A nanobody against a MerR family transcriptional regulator

The target is a MerR family transcriptional regulator from Eubacteriales, and the chain shown may be only one domain of it. Proteins of this family bind DNA and switch genes on or off.

Target sequence: MEDIISMKKLSEQTGIKADTILYYEKIGILPRIERNNRGHRVYELKHKTRLDSIICLKKAGMSLEEIKKYLKLTISERNQMLSDHKKKLEEQMKEVQRIIEIKLKSTQN

The binder is a nanobody of 112 residues, numbered sequentially along the chain, as is the target.

Starting binder sequence: EVQLVESGGGLVQAGGSLRLSCVASGIILRLNVLAWYRQPPGNERDWVATIEGGSLMYADSVKGRFTVSRDNAKNTLYLQMNSLEPEDTATYYCWDLKYNIWGQGTLVTVSS

This is the structural model for those sequences.
Amino acid sequence: MEDIISMKKLSEQTGIKADTILYYEKIGILPRIERNNRGHRVYELKHKTRLDSIICLKKAGMSLEEIKKYLKLTISERNQMLSDHKKKLEEQMKEVQRIIEIKLKSTQN
Amino acid sequence: EVQLVESGGGLVQAGGSLRLSCVASGIILRLNVLAWYRQPPGNERDWVATIEGGSLMYADSVKGRFTVSRDNAKNTLYLQMNSLEPEDTATYYCWDLKYNIWGQGTLVTVSS
């Protein structure tokens, strides 16, 4: 028995506000959602799984535009994108550390 | 306390241009996901454009004609609309994803 998830239940389970879920549909991160005979959106577990993945990728510092591209990629392409993103974050960390070191030395004067 | 206020709407001839503004108070827009939506008469709100940091996204119907930008010093989101068509007639809203707040809207009417 495949469970159907209401907007309210999906929002509660993911912690994503309803307007944000609707926004993700509009920008194409979620697929077009089916509606029941009363016009209410009907979500499935696959939509919750995708929202949980979006949450994780956002926490990793990816923009919604990057996430949209990521979700269209093959597994191999996704791995490459994640590797490139990791390298980018490592470079940013080094630059932040350099800036902080400079600021710490200037307060010692 | 948190508020978004749109302005800059009006009547313009087809082929013309307008720049919409969305001024924020009670929040700092710099790091938020910010979007423009529009609601044509008798229709649902529809997504137009998004800015997230340096990342920009546009609906296909406006790509190449509309440009979203942000002025951090003025805490203001802009939508530059060029080559306007009658189908662009709508009430335009700004939306902040983090706080899930909407402005009151500004009406744009494009006449032929």

The site combines helix and loop. Helical Y23 offers an aromatic ring, with K26 and I27 close by in sequence. K17 and D19 add opposite charges, and T20 a small polar group. Further along the target, K58, S63, L64 and E65 form a second patch. The starting binder reaches the first region mainly with CDR3 (W95, L97, N100) and framework residues Y37, D46, W47 and W102. CDR2 (T50, E52, S55, M57) covers much of the second patch and also reaches Y23, while V33 in CDR1 meets L64.

No laboratory measurement stands behind what follows: the structures are modelled, and each verdict on binding is a computed estimate made from the interface. In each round, mutations are made on the running best, which changes only when a variant is predicted to beat it.

1. Problem: The first round joins V33I + L97W. V33, in CDR1, rests against the target's L64; L97, in CDR3, packs against T20 and Y23. Both new side chains are larger and still hydrophobic. Does the extra bulk help? Solution: The pair is predicted to diminish binding, so the starting design remains the running best. The model gives no reliable placement for either new residue. Crowding is possible, but the contacts cannot show it, nor say which mutation matters more.

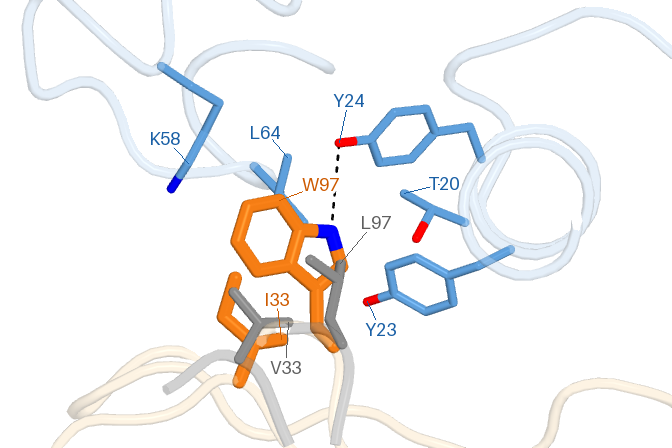
Close-up of V33I + L97W, with the old side chains in gray, the new ones in orange and the target's T20, Y23, Y24, K58 and L64 in blue. In every panel, a dashed line is a polar contact in that particular model; the text follows the consensus of the predictions, so the two can differ.

2. Problem: Now take M57Y + W95K. M57, in CDR2, lies against the target's E65, and W95, in CDR3, spreads over D19, T20 and Y23. One mutation brings in an aromatic ring; the other trades a ring for a positive charge. What follows? Solution: A large drop in affinity is expected, and the running best stands. No dependable interface is modelled. Lysine cannot replace tryptophan's broad aromatic surface beside Y23, which may contribute, but the two mutations are not separated.

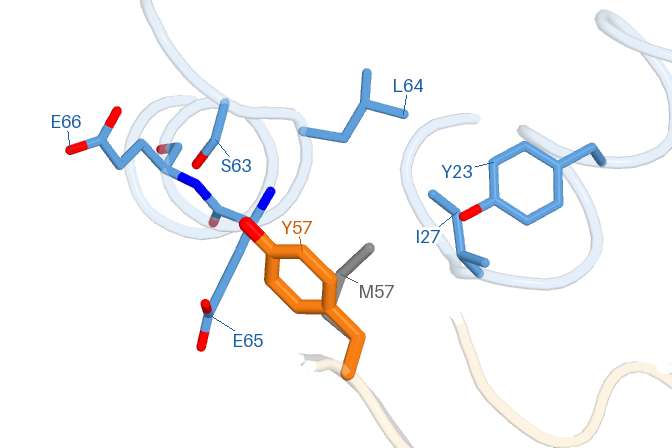
Close-up of M57Y laid onto the earlier design's pose, with the target's Y23, I27, S63, L64, E65 and E66.

3. Problem: This round stays in CDR2 with S55G + M57F. In the running best, S55 hydrogen-bonds to the target's E65, and M57 packs against the same residue. Can a ring at 57 make up for having no side chain at 55? Solution: Binding is predicted to diminish sharply, and the pair is dropped. The model finds no trustworthy pose. Glycine cannot supply the side-chain hydrogen bond that serine makes to E65, a likely part of the loss, though M57F may share the blame.

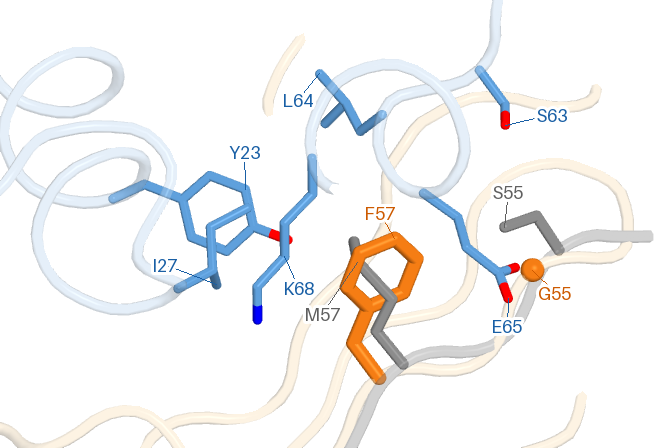
Close-up of S55G + M57F, with the target's Y23, I27, S63, L64, E65 and K68.

4. Problem: V33I returns with a new partner, N100S. V33 touches the target's L64, while N100, in CDR3, packs against K17 and D19. Is a shorter polar residue at 100 a gain or a sacrifice? Solution: The pair is expected to enhance affinity, and it becomes the running best. I33 keeps its contact with L64, S100 hydrogen-bonds to D19, and the backbone of K98 gains a hydrogen bond to K17. The added polar contacts with D19 and K17 may help, but the round cannot divide the credit between its mutations.

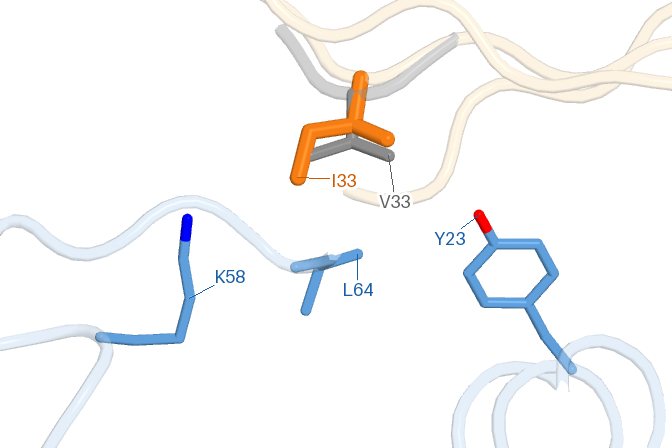
Close-up of V33I, with the target's Y23, K58 and L64.

5. Problem: Next comes L29V + S100N. L29, in CDR1, has no steady contact with the target; S100 hydrogen-bonds to D19. The second mutation restores the original asparagine. Does its greater reach pay? Solution: It is predicted to diminish binding, so S100 stays. On paper N100 does well, keeping the hydrogen bond to D19 and packing against both K17 and D19. V29 still has no steady contact. The listed contacts therefore do not explain the decline.

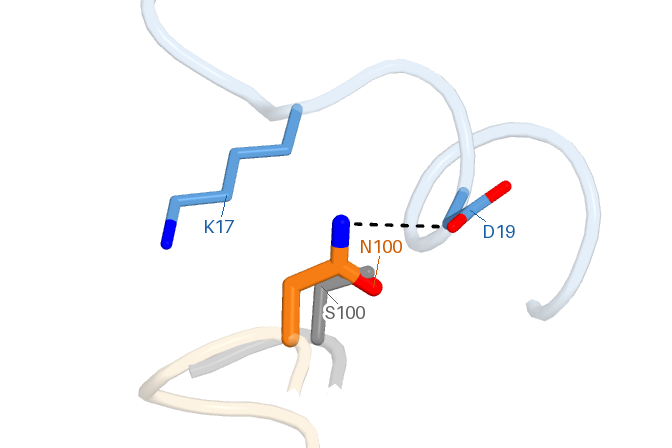
Close-up of S100N, with the target's K17 and D19.

6. Problem: A single mutation, M57K, puts a positive charge where M57 packs against the target's L64 and E65. Will attraction to E65 outweigh the loss of a hydrophobic side chain? Solution: Apparently not: affinity is expected to fall by a large margin, and M57 is kept. The new lysine has no dependable modelled position. A likely reason is that a charged group suits the neighborhood of hydrophobic L64 poorly. Since nothing else changes, the predicted loss belongs to this mutation.

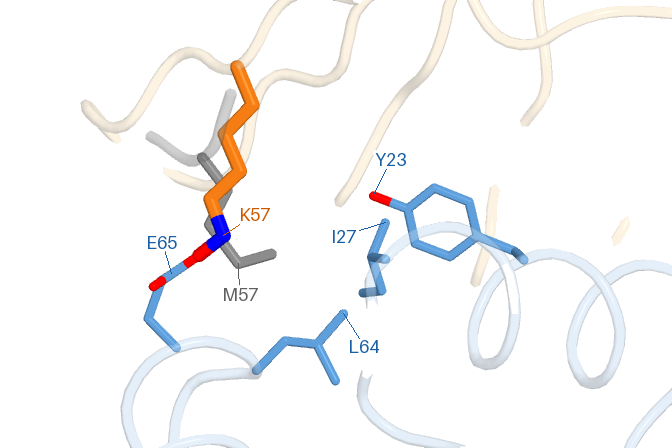
Close-up of M57K, with the target's Y23, I27, L64 and E65.

7. Problem: Consider L56R + W95F. L56, in CDR2, only grazes the target's E65, whereas W95 covers D19, T20 and Y23. Is a smaller aromatic ring enough at 95? Solution: The pair is predicted to diminish binding, and the running best is unchanged. F95 packs against D19 alone, R56 still does no more than graze E65, and S100 loses its hydrogen bond to D19. Phenylalanine's smaller surface probably accounts for some of the lost contact, though R56 could also play a part.

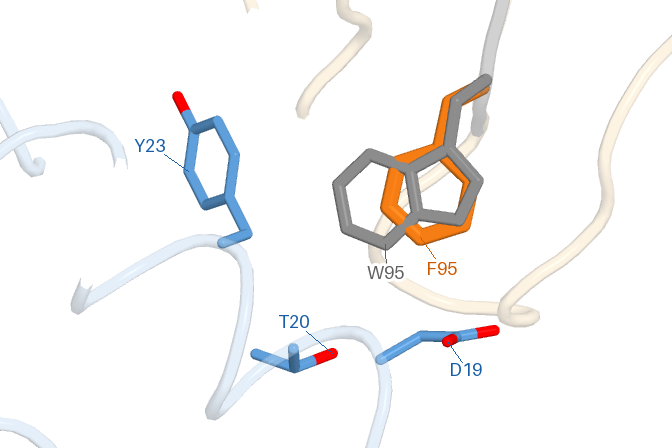
Close-up of W95F, with the target's D19, T20 and Y23.

8. Problem: S55P + Y99Q changes two loops at once. S55 hydrogen-bonds to the target's E65; Y99, in CDR3, makes only slight contact with K17. Can the interface absorb both? Solution: The expected reduction in affinity is large, and neither mutation is carried forward. No reliable pose emerges. Proline's side chain cannot form the hydrogen bond that S55 offers E65, which may be one cause, but the effect of Y99Q is not isolated.

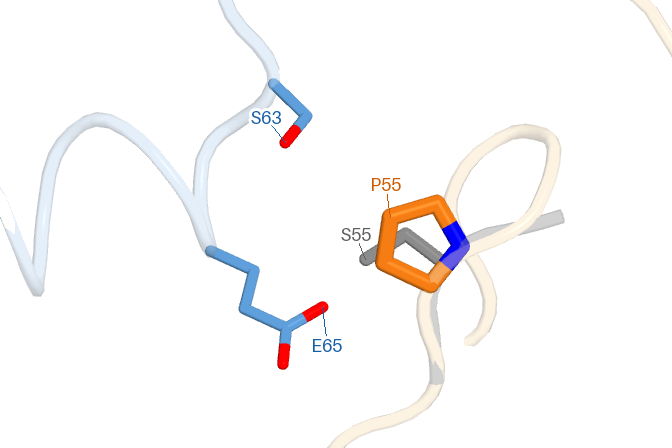
Close-up of S55P, with the target's S63 and E65.

9. Problem: E52S tests one CDR2 residue with several roles. E52 forms a salt bridge with the target's K58, packs against S63 and hydrogen-bonds to the backbone of L64. Could a small, neutral, polar residue do the same work? Solution: A severe loss of binding is predicted, and E52 remains. The model no longer settles on a convincing interface. Serine carries no charge, so it cannot keep the salt bridge with K58, the most likely reason for the drop. Here the mutation stands alone.

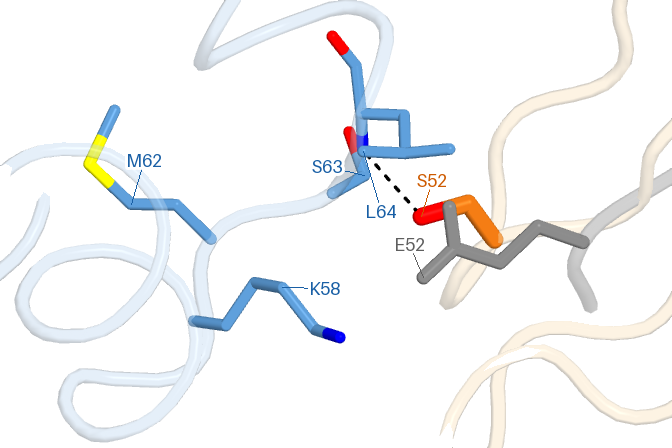
Close-up of E52S, with the target's K58, M62, S63 and L64.

10. Problem: L97W comes back, now with N32H. L97 packs against the target's T20 and Y23; N32, in CDR1, has no steady contact. The surroundings have changed since round 1, with I33 and S100 already in place. Does tryptophan fit now? Solution: This time the pair is predicted to boost binding, and it becomes the running best. W97 packs against T20, Y23 and K58 and hydrogen-bonds to Y24, while the K98 backbone bond to K17 disappears. Tryptophan's larger aromatic surface plausibly helps. H32 makes no steady contact, yet its contribution cannot be ruled out.

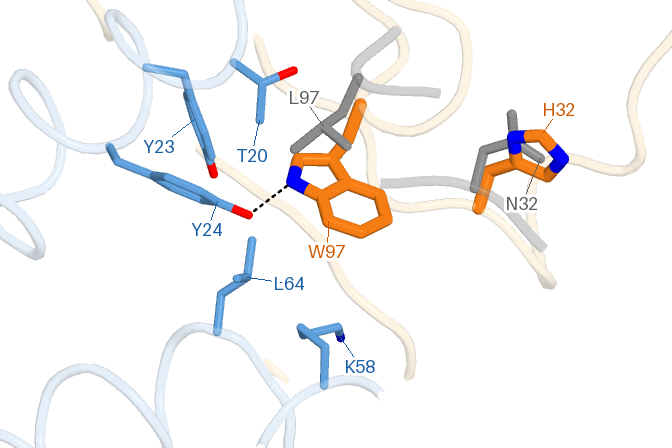
Close-up of N32H + L97W, with the target's T20, Y23, Y24, K58 and L64.

11. Problem: L56H + S100G pairs a lightly used position with a busier one. L56 brushes the target's E65, and S100 hydrogen-bonds to D19. How much does losing the serine side chain cost? Solution: Affinity is expected to drop steeply, and the running best holds. Neither new residue is placed with confidence. Glycine has no side chain with which to bond D19, a plausible contributor, although L56H clouds the reading.

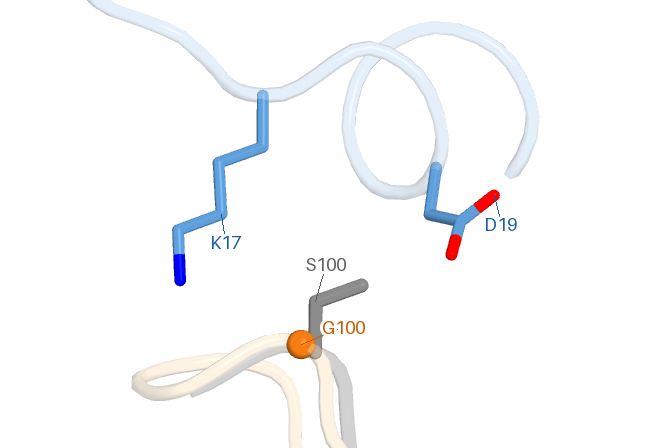
Close-up of S100G, with the target's K17 and D19.

12. Problem: S100A asks a cleaner version of the same question. The mutation removes serine's hydroxyl, the group behind its hydrogen bond to the target's D19, and changes little else. Is that one group important? Solution: The model suggests that it is: binding is predicted to diminish sharply, and S100 stays. No trustworthy pose is found. Alanine's nonpolar side chain cannot make the bond to D19, which probably explains much of the loss.

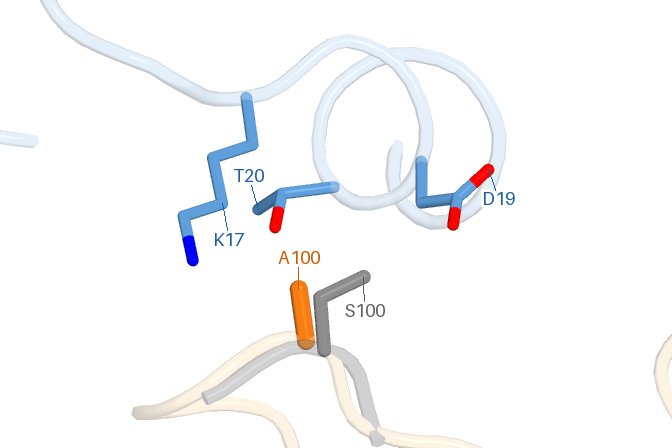
Close-up of S100A, with the target's K17, D19 and T20.

13. Problem: T50Y + S55H enlarges two CDR2 side chains. T50 hydrogen-bonds to and packs against the target's Y23, while S55 hydrogen-bonds to E65. Is there room for more? Solution: The pair is expected to reduce affinity greatly, so both original residues are retained. The modelled interface is not dependable. Both replacements can still form hydrogen bonds, so their bulk may be the trouble, but the round does not show which one does the harm.

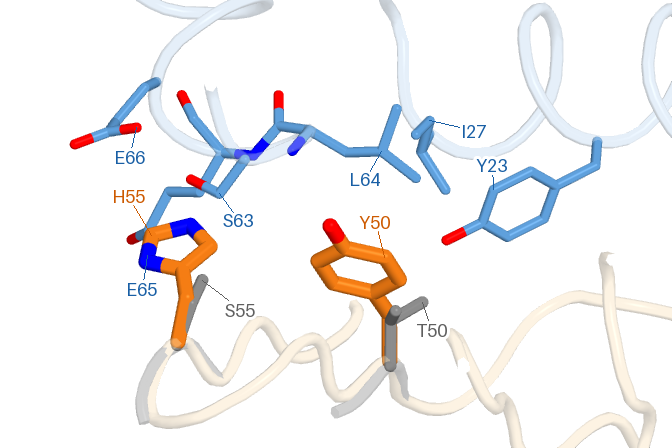
Close-up of T50Y + S55H laid onto the earlier design's pose, with the target's Y23, I27, S63, L64, E65 and E66.

14. Problem: S100H replaces the serine that bonds to the target's D19 with a larger, ring-bearing polar residue. Can reach add to what serine provides? Solution: It adds contacts, yet it is predicted to diminish binding, and S100 survives again. H100 packs against K17 and D19 and hydrogen-bonds to D19 and T20; W95 also gains a hydrogen bond to D19. Against that, W95 no longer packs against T20, W97 leaves K58, and the Y99 backbone loses its hydrogen bond to K17. The larger side chain may disturb its neighbors more than it repays.

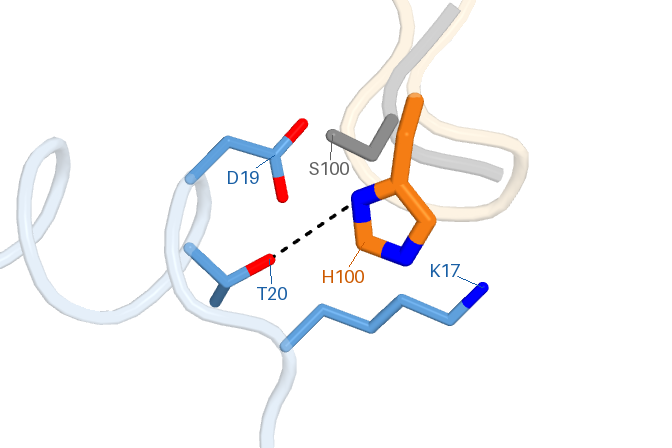
Close-up of S100H, with the target's K17, D19 and T20.

15. Problem: A35V makes a small hydrophobic residue in CDR1 slightly larger. A35 has only marginal contact with the target's Y23. Is there space to fill? Solution: The mutation is predicted to boost binding, and it enters the running best. V35 now packs against Y23. Its larger hydrophobic side chain probably makes better use of the aromatic ring, and as the only change in the round it earns the predicted gain by itself.

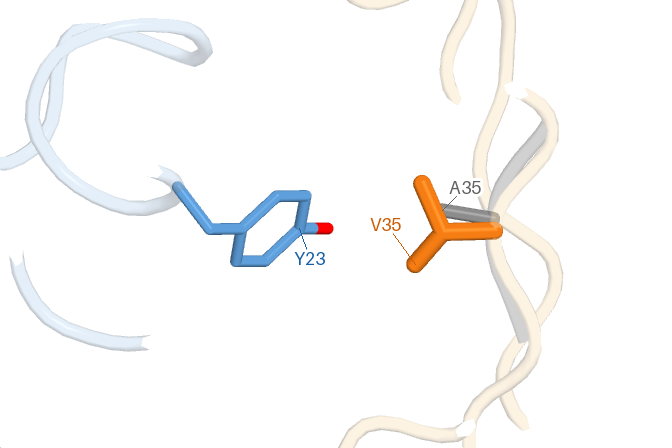
Close-up of A35V, with the target's Y23.

16. Problem: I33R + E52N alters both binder residues that meet L64. I33 packs against it; E52 bonds to its backbone, packs against S63 and forms the salt bridge with K58. Can new polar contacts replace these? Solution: Affinity is expected to fall heavily, and the pair is rejected. The binder is modelled in a different pose, where R33 forms a salt bridge with the target's D52 and packs against D52 and I55, while N52 packs against I55 and hydrogen-bonds to the backbone of T14. Neutral N52 cannot keep E52's salt bridge with K58, which may help explain the shift, but the mutations are not separated.

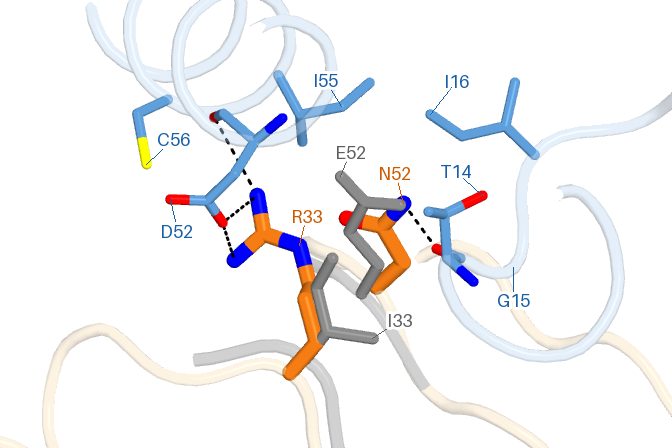
Close-up of I33R + E52N, with the old binder laid onto the new pose and the target's T14, G15, I16, D52, I55 and C56.

The overall best is the design from round 15, which carries N32H, V33I, A35V, L97W and N100S. It is predicted to bind far better than the starting design, with moderate confidence in its modelled interface.

Final binder sequence: EVQLVESGGGLVQAGGSLRLSCVASGIILRLHILVWYRQPPGNERDWVATIEGGSLMYADSVKGRFTVSRDNAKNTLYLQMNSLEPEDTATYYCWDWKYSIWGQGTLVTVSS

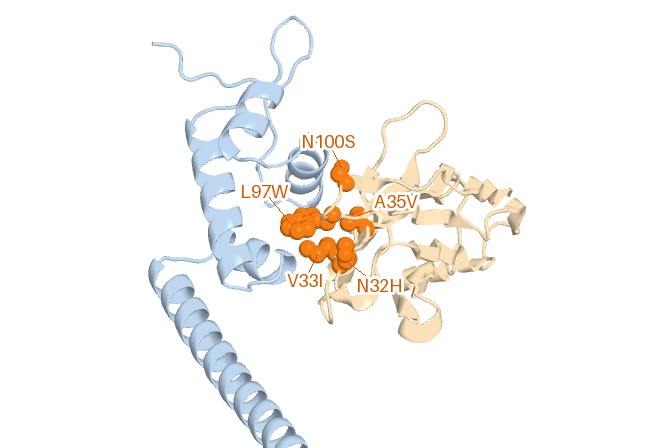
The whole final complex, with the target in pale blue, the binder in pale orange and the side chains that differ from the start as orange spheres.

What does this target want from a binder? The predictions favor hydrophobic and aromatic residues around Y23. V35 has the clearest support, since it was tested alone. W97 looks favorable in the later background, but it arrived with N32H and failed in an earlier pairing. W95 seems worth keeping, though F and K were tried there only alongside other mutations.

At 100, the predictions favor a small side chain that can hydrogen-bond to D19. Alanine and histidine each do worse alone; asparagine and glycine also do worse, but in pairs.

Facing K58, position 52 favors a negative charge: E52S alone is predicted to be very costly, and E52N fails in company. Beside L64 and E65, M57 is preferred, with a lysine there best avoided; the evidence against aromatic rings is less certain because they came in pairs. I33 suits L64, although its own share of the gain is unknown. S55, which bonds to E65, and T50, which meets Y23, are best left alone, with the caution that they were never changed singly.

Framework residues Y37, D46, W47 and W102 also touch the target in the model, D46 through a salt bridge with K26. They were never varied, so their importance remains an open question.